# Fitting a nanobody to the acidic and aromatic face of a DUF2695 protein

How do you cover a surface that is both greasy and charged? Exposed aromatic rings invite nonpolar packing, but the carboxylates beside them are costly to pull away from water unless they receive a polar partner. That was the problem posed by our target, a DUF2695 domain-containing protein from Pseudomonadota. The binder was a 122-residue nanobody. All the structures we will see, and all judgments of whether binding rose, fell or held, came from computation rather than experiment.

Target sequence: MKTALGSRVAFMKTEDRNRKNAWKAQQRQEAQSAFPLSNVLLESLFQSVETRVENEGCDHTYRFTSGWLSDHQLASTPVLDWLAEHGGFCDCEVVANARDHWEQNK

Starting nanobody: QVQLQESGGGLVQPGGSLRLSCSASGSVDGIKGYGWYRQALGKQRELVANISSKGNANYIDSVKGRFTISRDNAKNMVYLQMNSLKPEDTAVYFCNALVRSPSNPFVFDHYWGQGTQVTVSS

Computed backbone of the complex, before any changes:
Amino acid sequence: MKTALGSRVAFMKTEDRNRKNAWKAQQRQEAQSAFPLSNVLLESLFQSVETRVENEGCDHTYRFTSGWLSDHQLASTPVLDWLAEHGGFCDCEVVANARDHWEQNK
Amino acid sequence: QVQLQESGGGLVQPGGSLRLSCSASGSVDGIKGYGWYRQALGKQRELVANISSKGNANYIDSVKGRFTISRDNAKNMVYLQMNSLKPEDTAVYFCNALVRSPSNPFVFDHYWGQGTQVTVSS
Repeated sequence: MKTALGSRVAFMKTEDRNRKNAWKAQQRQEAQSAFPLSNVLLESLFQSVETRVENEGCDHTYRFTSGWLSDHQLASTPVLDWLAEHGGFCDCEVVANARDHWEQNK
Repeated sequence: QVQLQESGGGLVQPGGSLRLSCSASGSVDGIKGYGWYRQALGKQRELVANISSKGNANYIDSVKGRFTISRDNAKNMVYLQMNSLKPEDTAVYFCNALVRSPSNPFVFDHYWGQGTQVTVSS
């Protein structure tokens, strides 16, 4: 007696789940390889900018982001390019969009 | 130096759909991103969605799962597909293009269309 049909259906569902999980892991690894700073520094950046935006508002520039970069003596271009690539075109969008990308992939 | 023209607005019932289009012309090669903003009567203009030059899209929480921004680089077109529309989505919708300021890398120059009205009402 055979349960071969039920076993094939269960095997196909497991293989689909494994393929989806592998694709998600590859997407996360690719995203991580593009991070311009360590996770510790990115956490610090996003927390600092979020606090300043909440307290002082966004003027729709990178004024708080640029201040944080200057305070840490970091080159601005690779960080700003990465932020813009992920929807952070000003301080409030850094917090709303680029941080979400980072949180999903860190 | 960038000109934007929206179309596709209109009157729709709650639960309905609209697709906004935006045509970009002029110095389009320098555009680093596009956005859709909206401004309801008596409120400040707010970001709805943006999309980077590489196609990465972002949305405010209130539209996630309902709206989709997309772009066609060959035609210099940007779209906003709006599904499951609600009365609170009523606003003038503006297409936006972003060009990094040549004199200040911490600032983008914003280019705006004239806006297209979206009204969601029974």

Numbering runs sequentially along each chain, with no antibody scheme. The target presented Y62, G87 and F89 on loops, and L80, D81, E85, E93 and N97 on helices. The nanobody approached mainly through CDR2 and CDR3. Each variant was built on the current lead, initially the starting sequence, and compared with it.

## K54→T

We begin in CDR2, where the binder's K54 lay against the target's E85. In the K54→T variant, the predicted interaction was greatly weakened, and no reliable binding arrangement emerged. Threonine is short and neutral, so it probably lacked both the reach and the charge that suited lysine to this acidic neighbor.

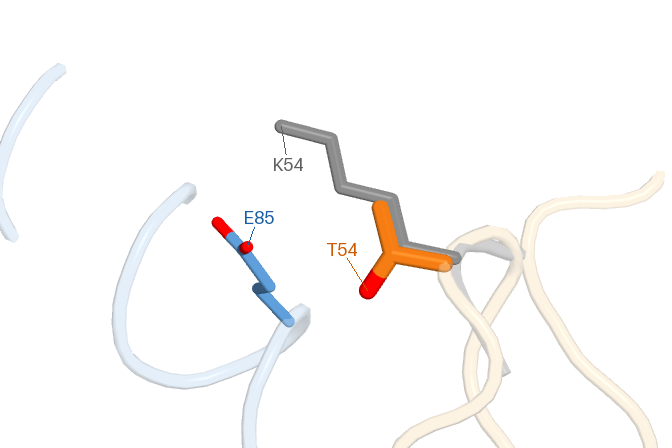
K54→T near target E85, overlaid on the earlier pose, with the old side chain gray, the new one orange and the target blue. Each close-up shows one of several predicted models, with close polar atoms joined by dashes; the description keeps to bonds found in a majority of the models.

## N50→Y

Also in CDR2, N50 hydrogen-bonded to the backbone of target G87 and rested against F89. Introducing N50→Y sharply lowered the predicted affinity. The nanobody could no longer be placed with confidence, perhaps because the ring was too bulky for that space.

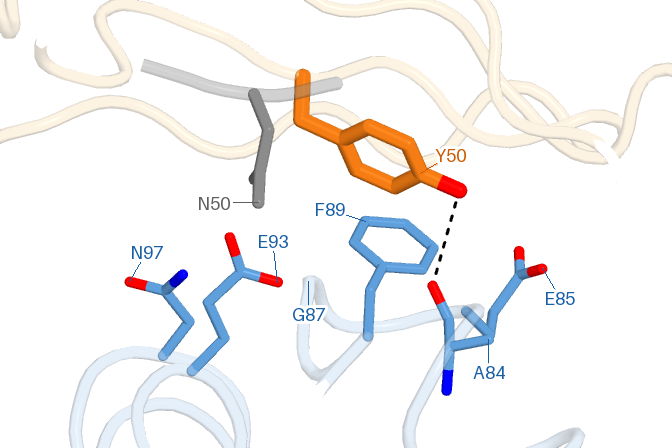
N50→Y among target A84, E85, G87, F89, E93 and N97.

## D29→S

The binder's D29, in CDR1, had no lasting contact with the target. With D29→S, the modelled association was disfavored relative to the current lead. Serine made no lasting contact either, so the interface offered no explanation.

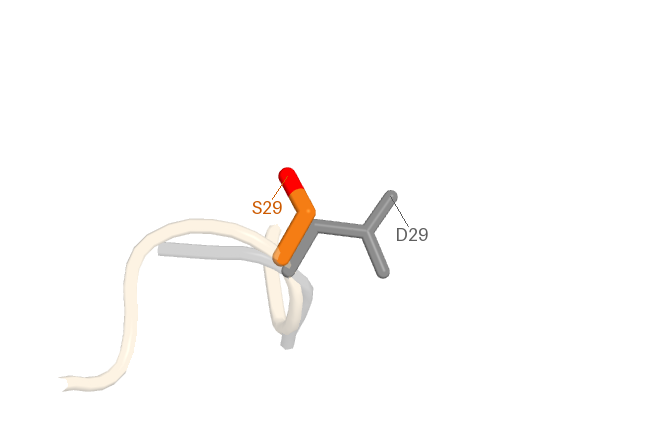
D29→S, with no target residue near enough to draw.

## F108→Y

Now to CDR3, where F108 sat against the target's Y62 and F89. F108→Y was predicted to favor complex formation, and this variant became the current lead.

The tyrosine kept the contact with Y62, met target L80 in place of F89, and hydrogen-bonded to target D81. Elsewhere, binder N50 settled against target G87, and binder L98 reached target Y62. Tyrosine plausibly suited this spot because it offered a ring to the nonpolar residues and a hydroxyl to the acid beside them.

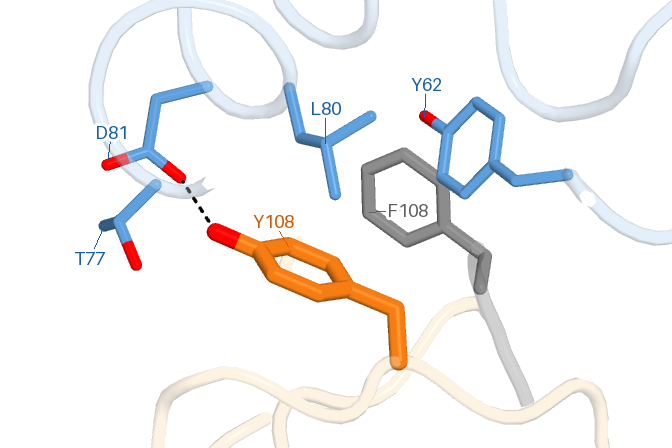
F108→Y near target Y62, T77, L80 and D81, with the old binder overlaid on the new pose.

## G33→W

G33, in CDR1, only grazed the target's F89. Carrying G33→W, the binder was expected to attach far less firmly, and it had no dependable pose. Tryptophan may have collided with the target or strained a backbone that relied on glycine's flexibility.

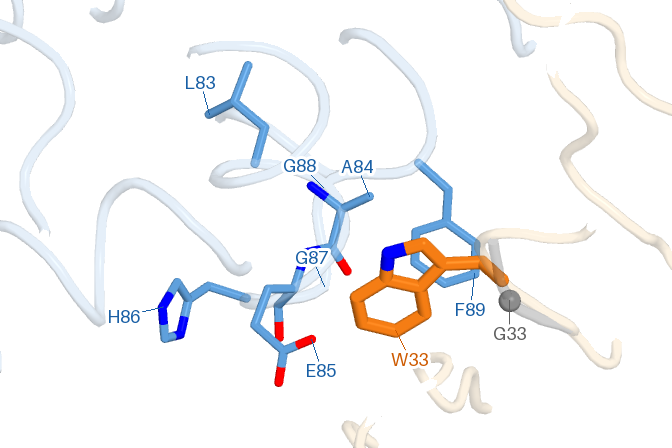
G33→W overlaid on the earlier pose, near target residues L83 through F89.

## L98→P

At the base of CDR3, L98 touched both target rings, Y62 and F89. With L98→P, the binder was expected to bind much less tightly.

Proline retained only F89. Some contacts appeared, including a hydrogen bond from binder N50 to target N97, but N50 left F89, and the salt bridge from binder K32 to target D81 broke. The likely trouble was a side chain too short to span the rings, perhaps compounded by proline's constraint on the backbone.

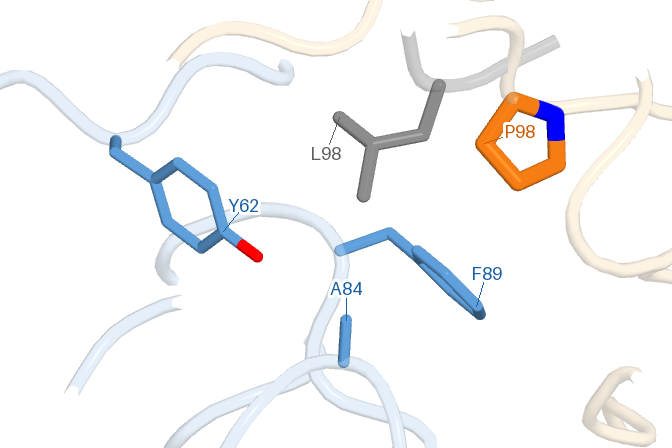
L98→P beside target Y62, A84 and F89.

## S52→H

Back in CDR2, S52 lay against target E85 and hydrogen-bonded to it. In the S52→H variant, the predicted interaction was roughly preserved, and the lead kept its serine.

Histidine gave up the hydrogen bond but spread across target A84, E85 and F89. Binder K54 gained a salt bridge to E85, while binder N56 lost its hydrogen bond there and binder K32 parted from target D81. The gains and losses seem to have cancelled.

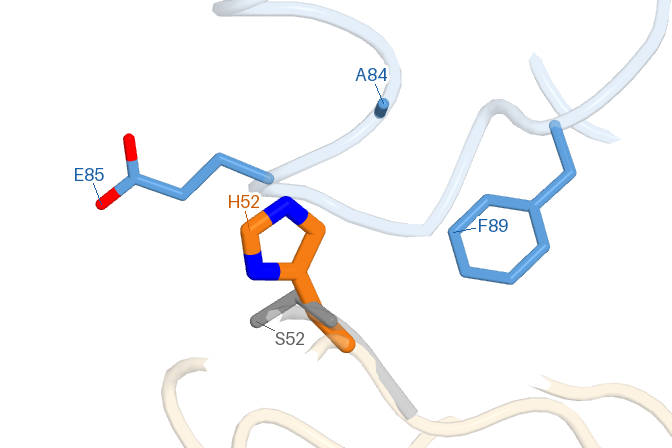
S52→H beside target A84, E85 and F89.

## N50→W

In the current lead, N50 touched target G87 and F89 and hydrogen-bonded to both the G87 backbone and E93. Introducing N50→W lowered the predicted affinity greatly.

The nanobody adopted a different pose, with the tryptophan bonded to the backbone of target E54 and lying against target E56 and G57. The indole probably could not fit the original site, and its new contacts were a poor replacement.

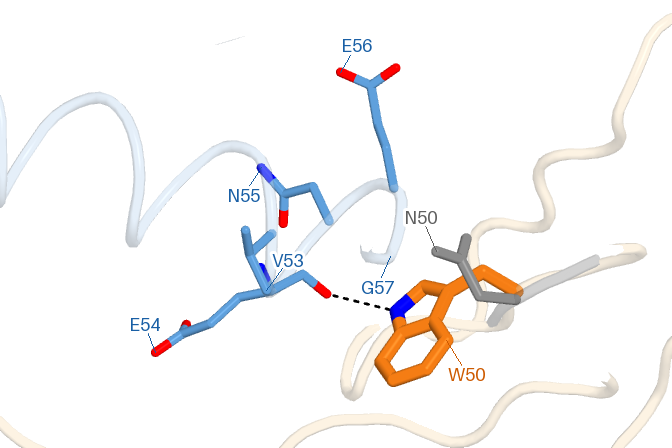
N50→W near target V53 through G57, with the old binder overlaid on the new pose.

## N50→V

Next, valine replaced that same asparagine between target G87, F89 and E93. For the binder carrying N50→V, the computed association was strongly disfavored relative to the current lead.

The pose shifted, and valine held only F89. Binder F106 gained contacts with target Y62 and S66, but binder L47 left target E93 and binder L98 left Y62. Short and branched near the backbone, valine likely could neither fill the space nor replace the hydrogen bonds.

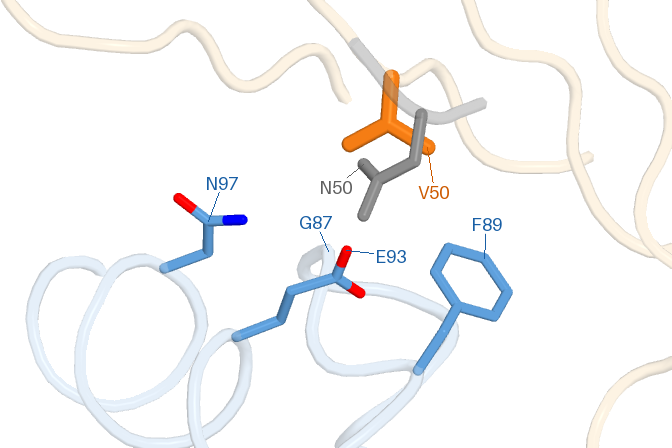
N50→V among target G87, F89, E93 and N97.

## N50→S

Serine offered a smaller polar group in place of N50, with its hydrogen bonds to target G87 and E93. N50→S was predicted to disfavor complex formation strongly, and no trustworthy pose was found. Polarity alone was apparently insufficient without the length to reach these partners.

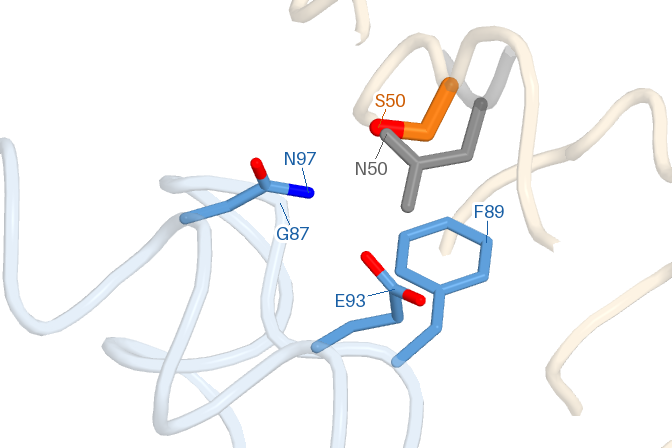
N50→S among target G87, F89, E93 and N97.

## N50→Y alongside Y108

Tyrosine again replaced N50 beside target G87, F89 and E93, this time in a binder containing Y108. Carrying N50→Y, the binder was predicted to attach far less firmly. Once more it found no convincing placement, consistent with too little room for an aromatic ring.

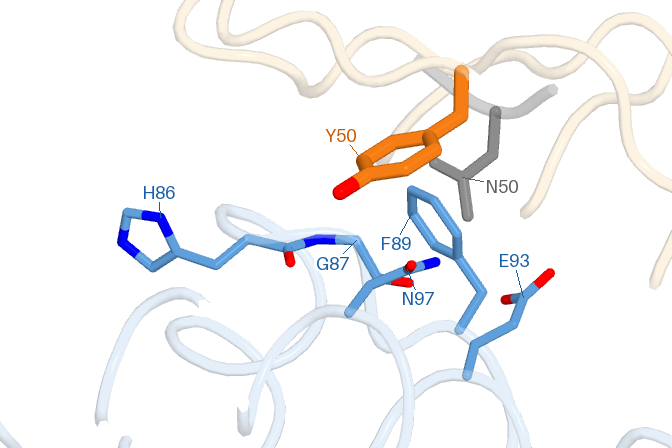
N50→Y among target H86, G87, F89, E93 and N97.

## Y108→H

In CDR3, Y108 touched target Y62 and L80 while hydrogen-bonding to D81. With Y108→H, the binder was expected to bind less tightly.

Histidine kept the Y62 and L80 contacts but missed D81, and binder L98 lost touch with Y62. The shorter ring probably could not reach the acid, which fits the earlier preference for tyrosine over phenylalanine.

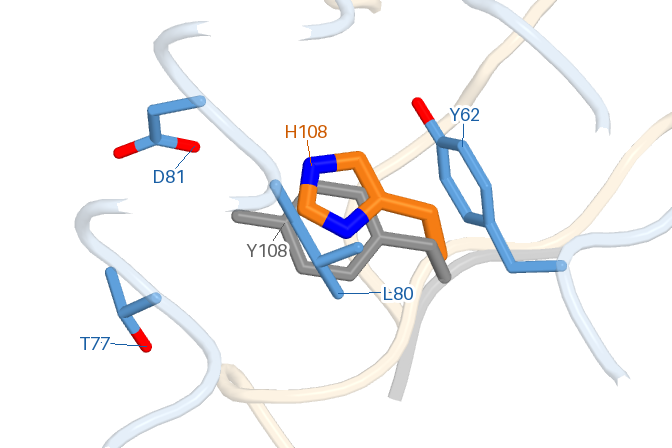
Y108→H near target Y62, T77, L80 and D81.

## H110→V

Further along CDR3, H110 hydrogen-bonded to the backbone of target H60 and F89 and leaned on F89. In the H110→V variant, the modelled interaction was greatly weakened. Valine merely brushed H60. With neither a ring nor polar side-chain atoms, it presumably could not do what histidine did in this pose.

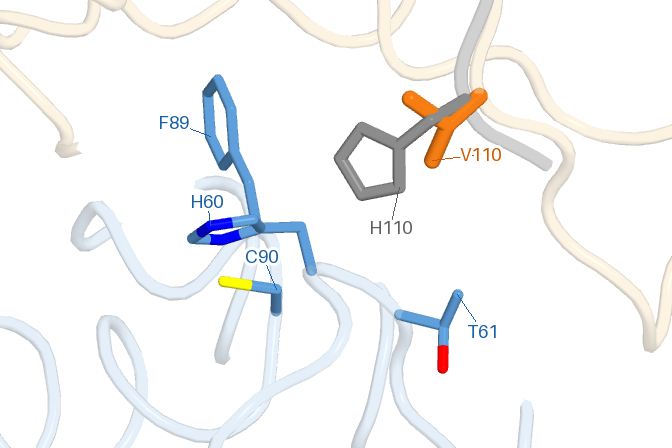
H110→V near target H60, T61, F89 and C90.

## L98→S

We return to L98, the CDR3 residue spanning target Y62 and F89. Introducing L98→S cut the predicted affinity sharply.

Like proline, serine touched only F89, and binder N50 again lost that ring. Binder K54 gained a salt bridge to target E85, but binder K32 lost its own to target D81. Since serine imposes no special backbone constraint, the two variants together suggested that leucine's nonpolar bulk mattered.

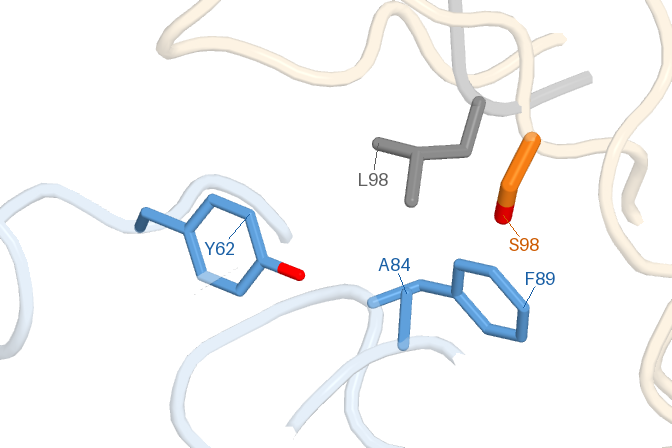
L98→S beside target Y62, A84 and F89.

## N58→Q

At the end of CDR2, N58 rested against the target's N97. For the binder carrying N58→Q, the predicted association was heavily disfavored relative to the current lead. Glutamine made no persistent contact with the target. Its extra methylene may have displaced the amide, although that small change hardly accounted for so large a drop.

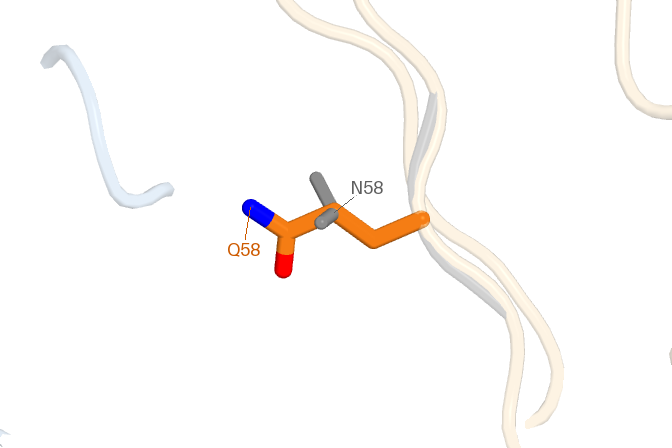
N58→Q, with the old binder overlaid on the new pose and no target residue near enough to draw.

## N58→L

Leucine then replaced N58 opposite target N97, offering a similar shape without the polarity. N58→L was predicted to strongly disfavor complex formation, and the pose became uncertain. Taken with the glutamine result, this suggested that both the length and the amide of asparagine mattered here.

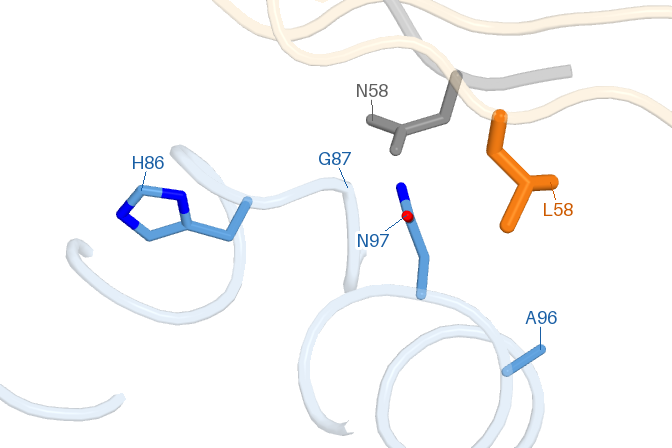
N58→L near target H86, G87, A96 and N97.

## Y34→F

Y34, in CDR1, made only glancing contact with target F89. Carrying Y34→F, the binder was expected to attach about as firmly, and the lead kept its tyrosine. Phenylalanine skimmed F89 in the same way, so the hydroxyl seemed to contribute little.

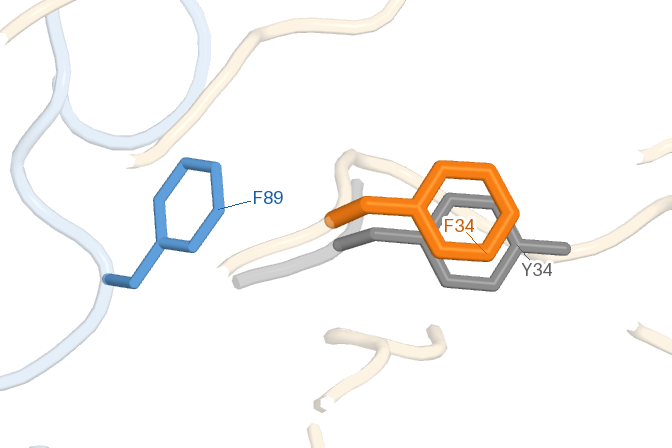
Y34→F beside target F89.

## N50→L

Here leucine replaced N50, which touched target F89 and hydrogen-bonded to G87 and E93. With N50→L, the binder was expected to bind more tightly, and this variant became the current lead.

Leucine made no hydrogen bonds, yet it fitted against G87, F89 and E93 as the pose shifted. Binder K54 formed a salt bridge with target E85, S52 bonded to the E85 backbone, and binder F106 paired its backbone with that of target Y62. In exchange, the binder's framework residues Y37 and L47 released target E93, and its K32 released target D81.

Why leucine? It is close to asparagine in size and branches at the same carbon. Serine and valine were probably too short, and the aromatics too large. Fit seems to have mattered more than hydrogen bonding, though the rearranged contacts may also have contributed.

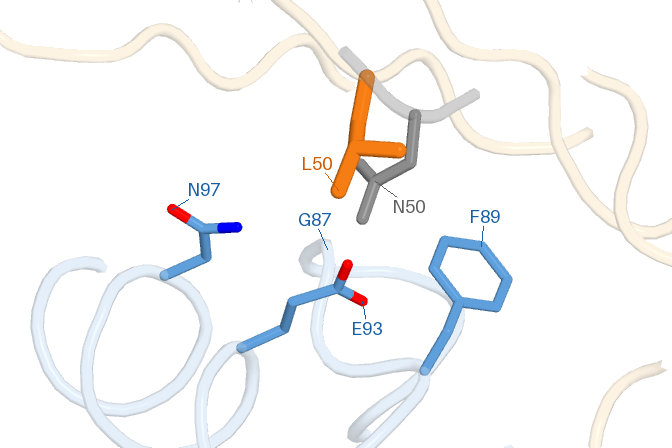
N50→L among target G87, F89, E93 and N97.

## H110→P

In the new lead's pose, H110 of CDR3 no longer held a stable contact with the target. In the H110→P variant, the predicted interaction was weakened. Proline made no stable contact either, so any explanation is indirect; it may have disturbed the shape of the loop.

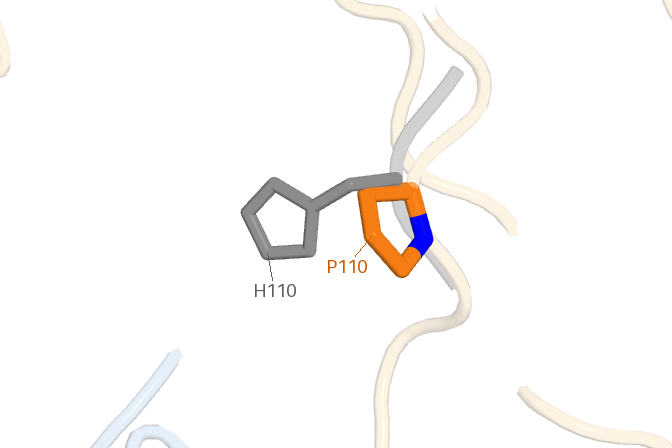
H110→P, with no target residue near enough to draw.

## The resulting nanobody

The best design overall carried N50→L/F108→Y. It was predicted to bind far better than the starting nanobody, with moderate confidence in the modelled interface.

Final nanobody: QVQLQESGGGLVQPGGSLRLSCSASGSVDGIKGYGWYRQALGKQRELVALISSKGNANYIDSVKGRFTISRDNAKNMVYLQMNSLKPEDTAVYFCNALVRSPSNPFVYDHYWGQGTQVTVSS

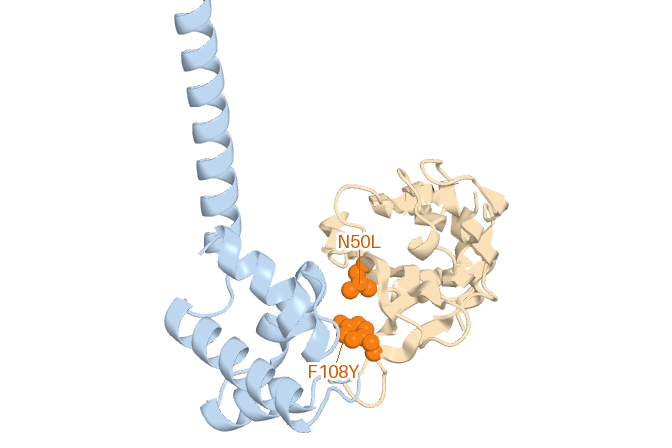
The whole final complex, with the target pale blue, the binder pale orange and the substituted side chains L50 and Y108 as orange spheres.

## What this target wants from a binder

The predictions favored well-fitted nonpolar cover for the target's F89 and Y62. At binder position 50, that meant leucine against target G87, F89 and E93. At 98, it meant leucine against F89, and at 108, tyrosine against both rings. The hydrogen bond from Y108 to target D81 was absent from the final model, so it should not be treated as essential.

Around this core, the predictions favored polar partners for polar groups. Binder K54 supplied a positive charge to target E85, while S52 and N56 bonded to its backbone, with histidine tolerated at 52. Binder N58 suited target N97 better than either replacement. Also in the final interface, though never varied, were binder R100, paired with target D81; F106, lying across target Y62, S66, S76 and L80; and V107, against target T61.

The predictions argued against aromatic or undersized residues at binder position 50, serine or proline at 98, threonine at 54, histidine at 108 and tryptophan at 33. They also favored keeping the binder's D29 and H110, a reminder that a residue can matter without visibly holding the target.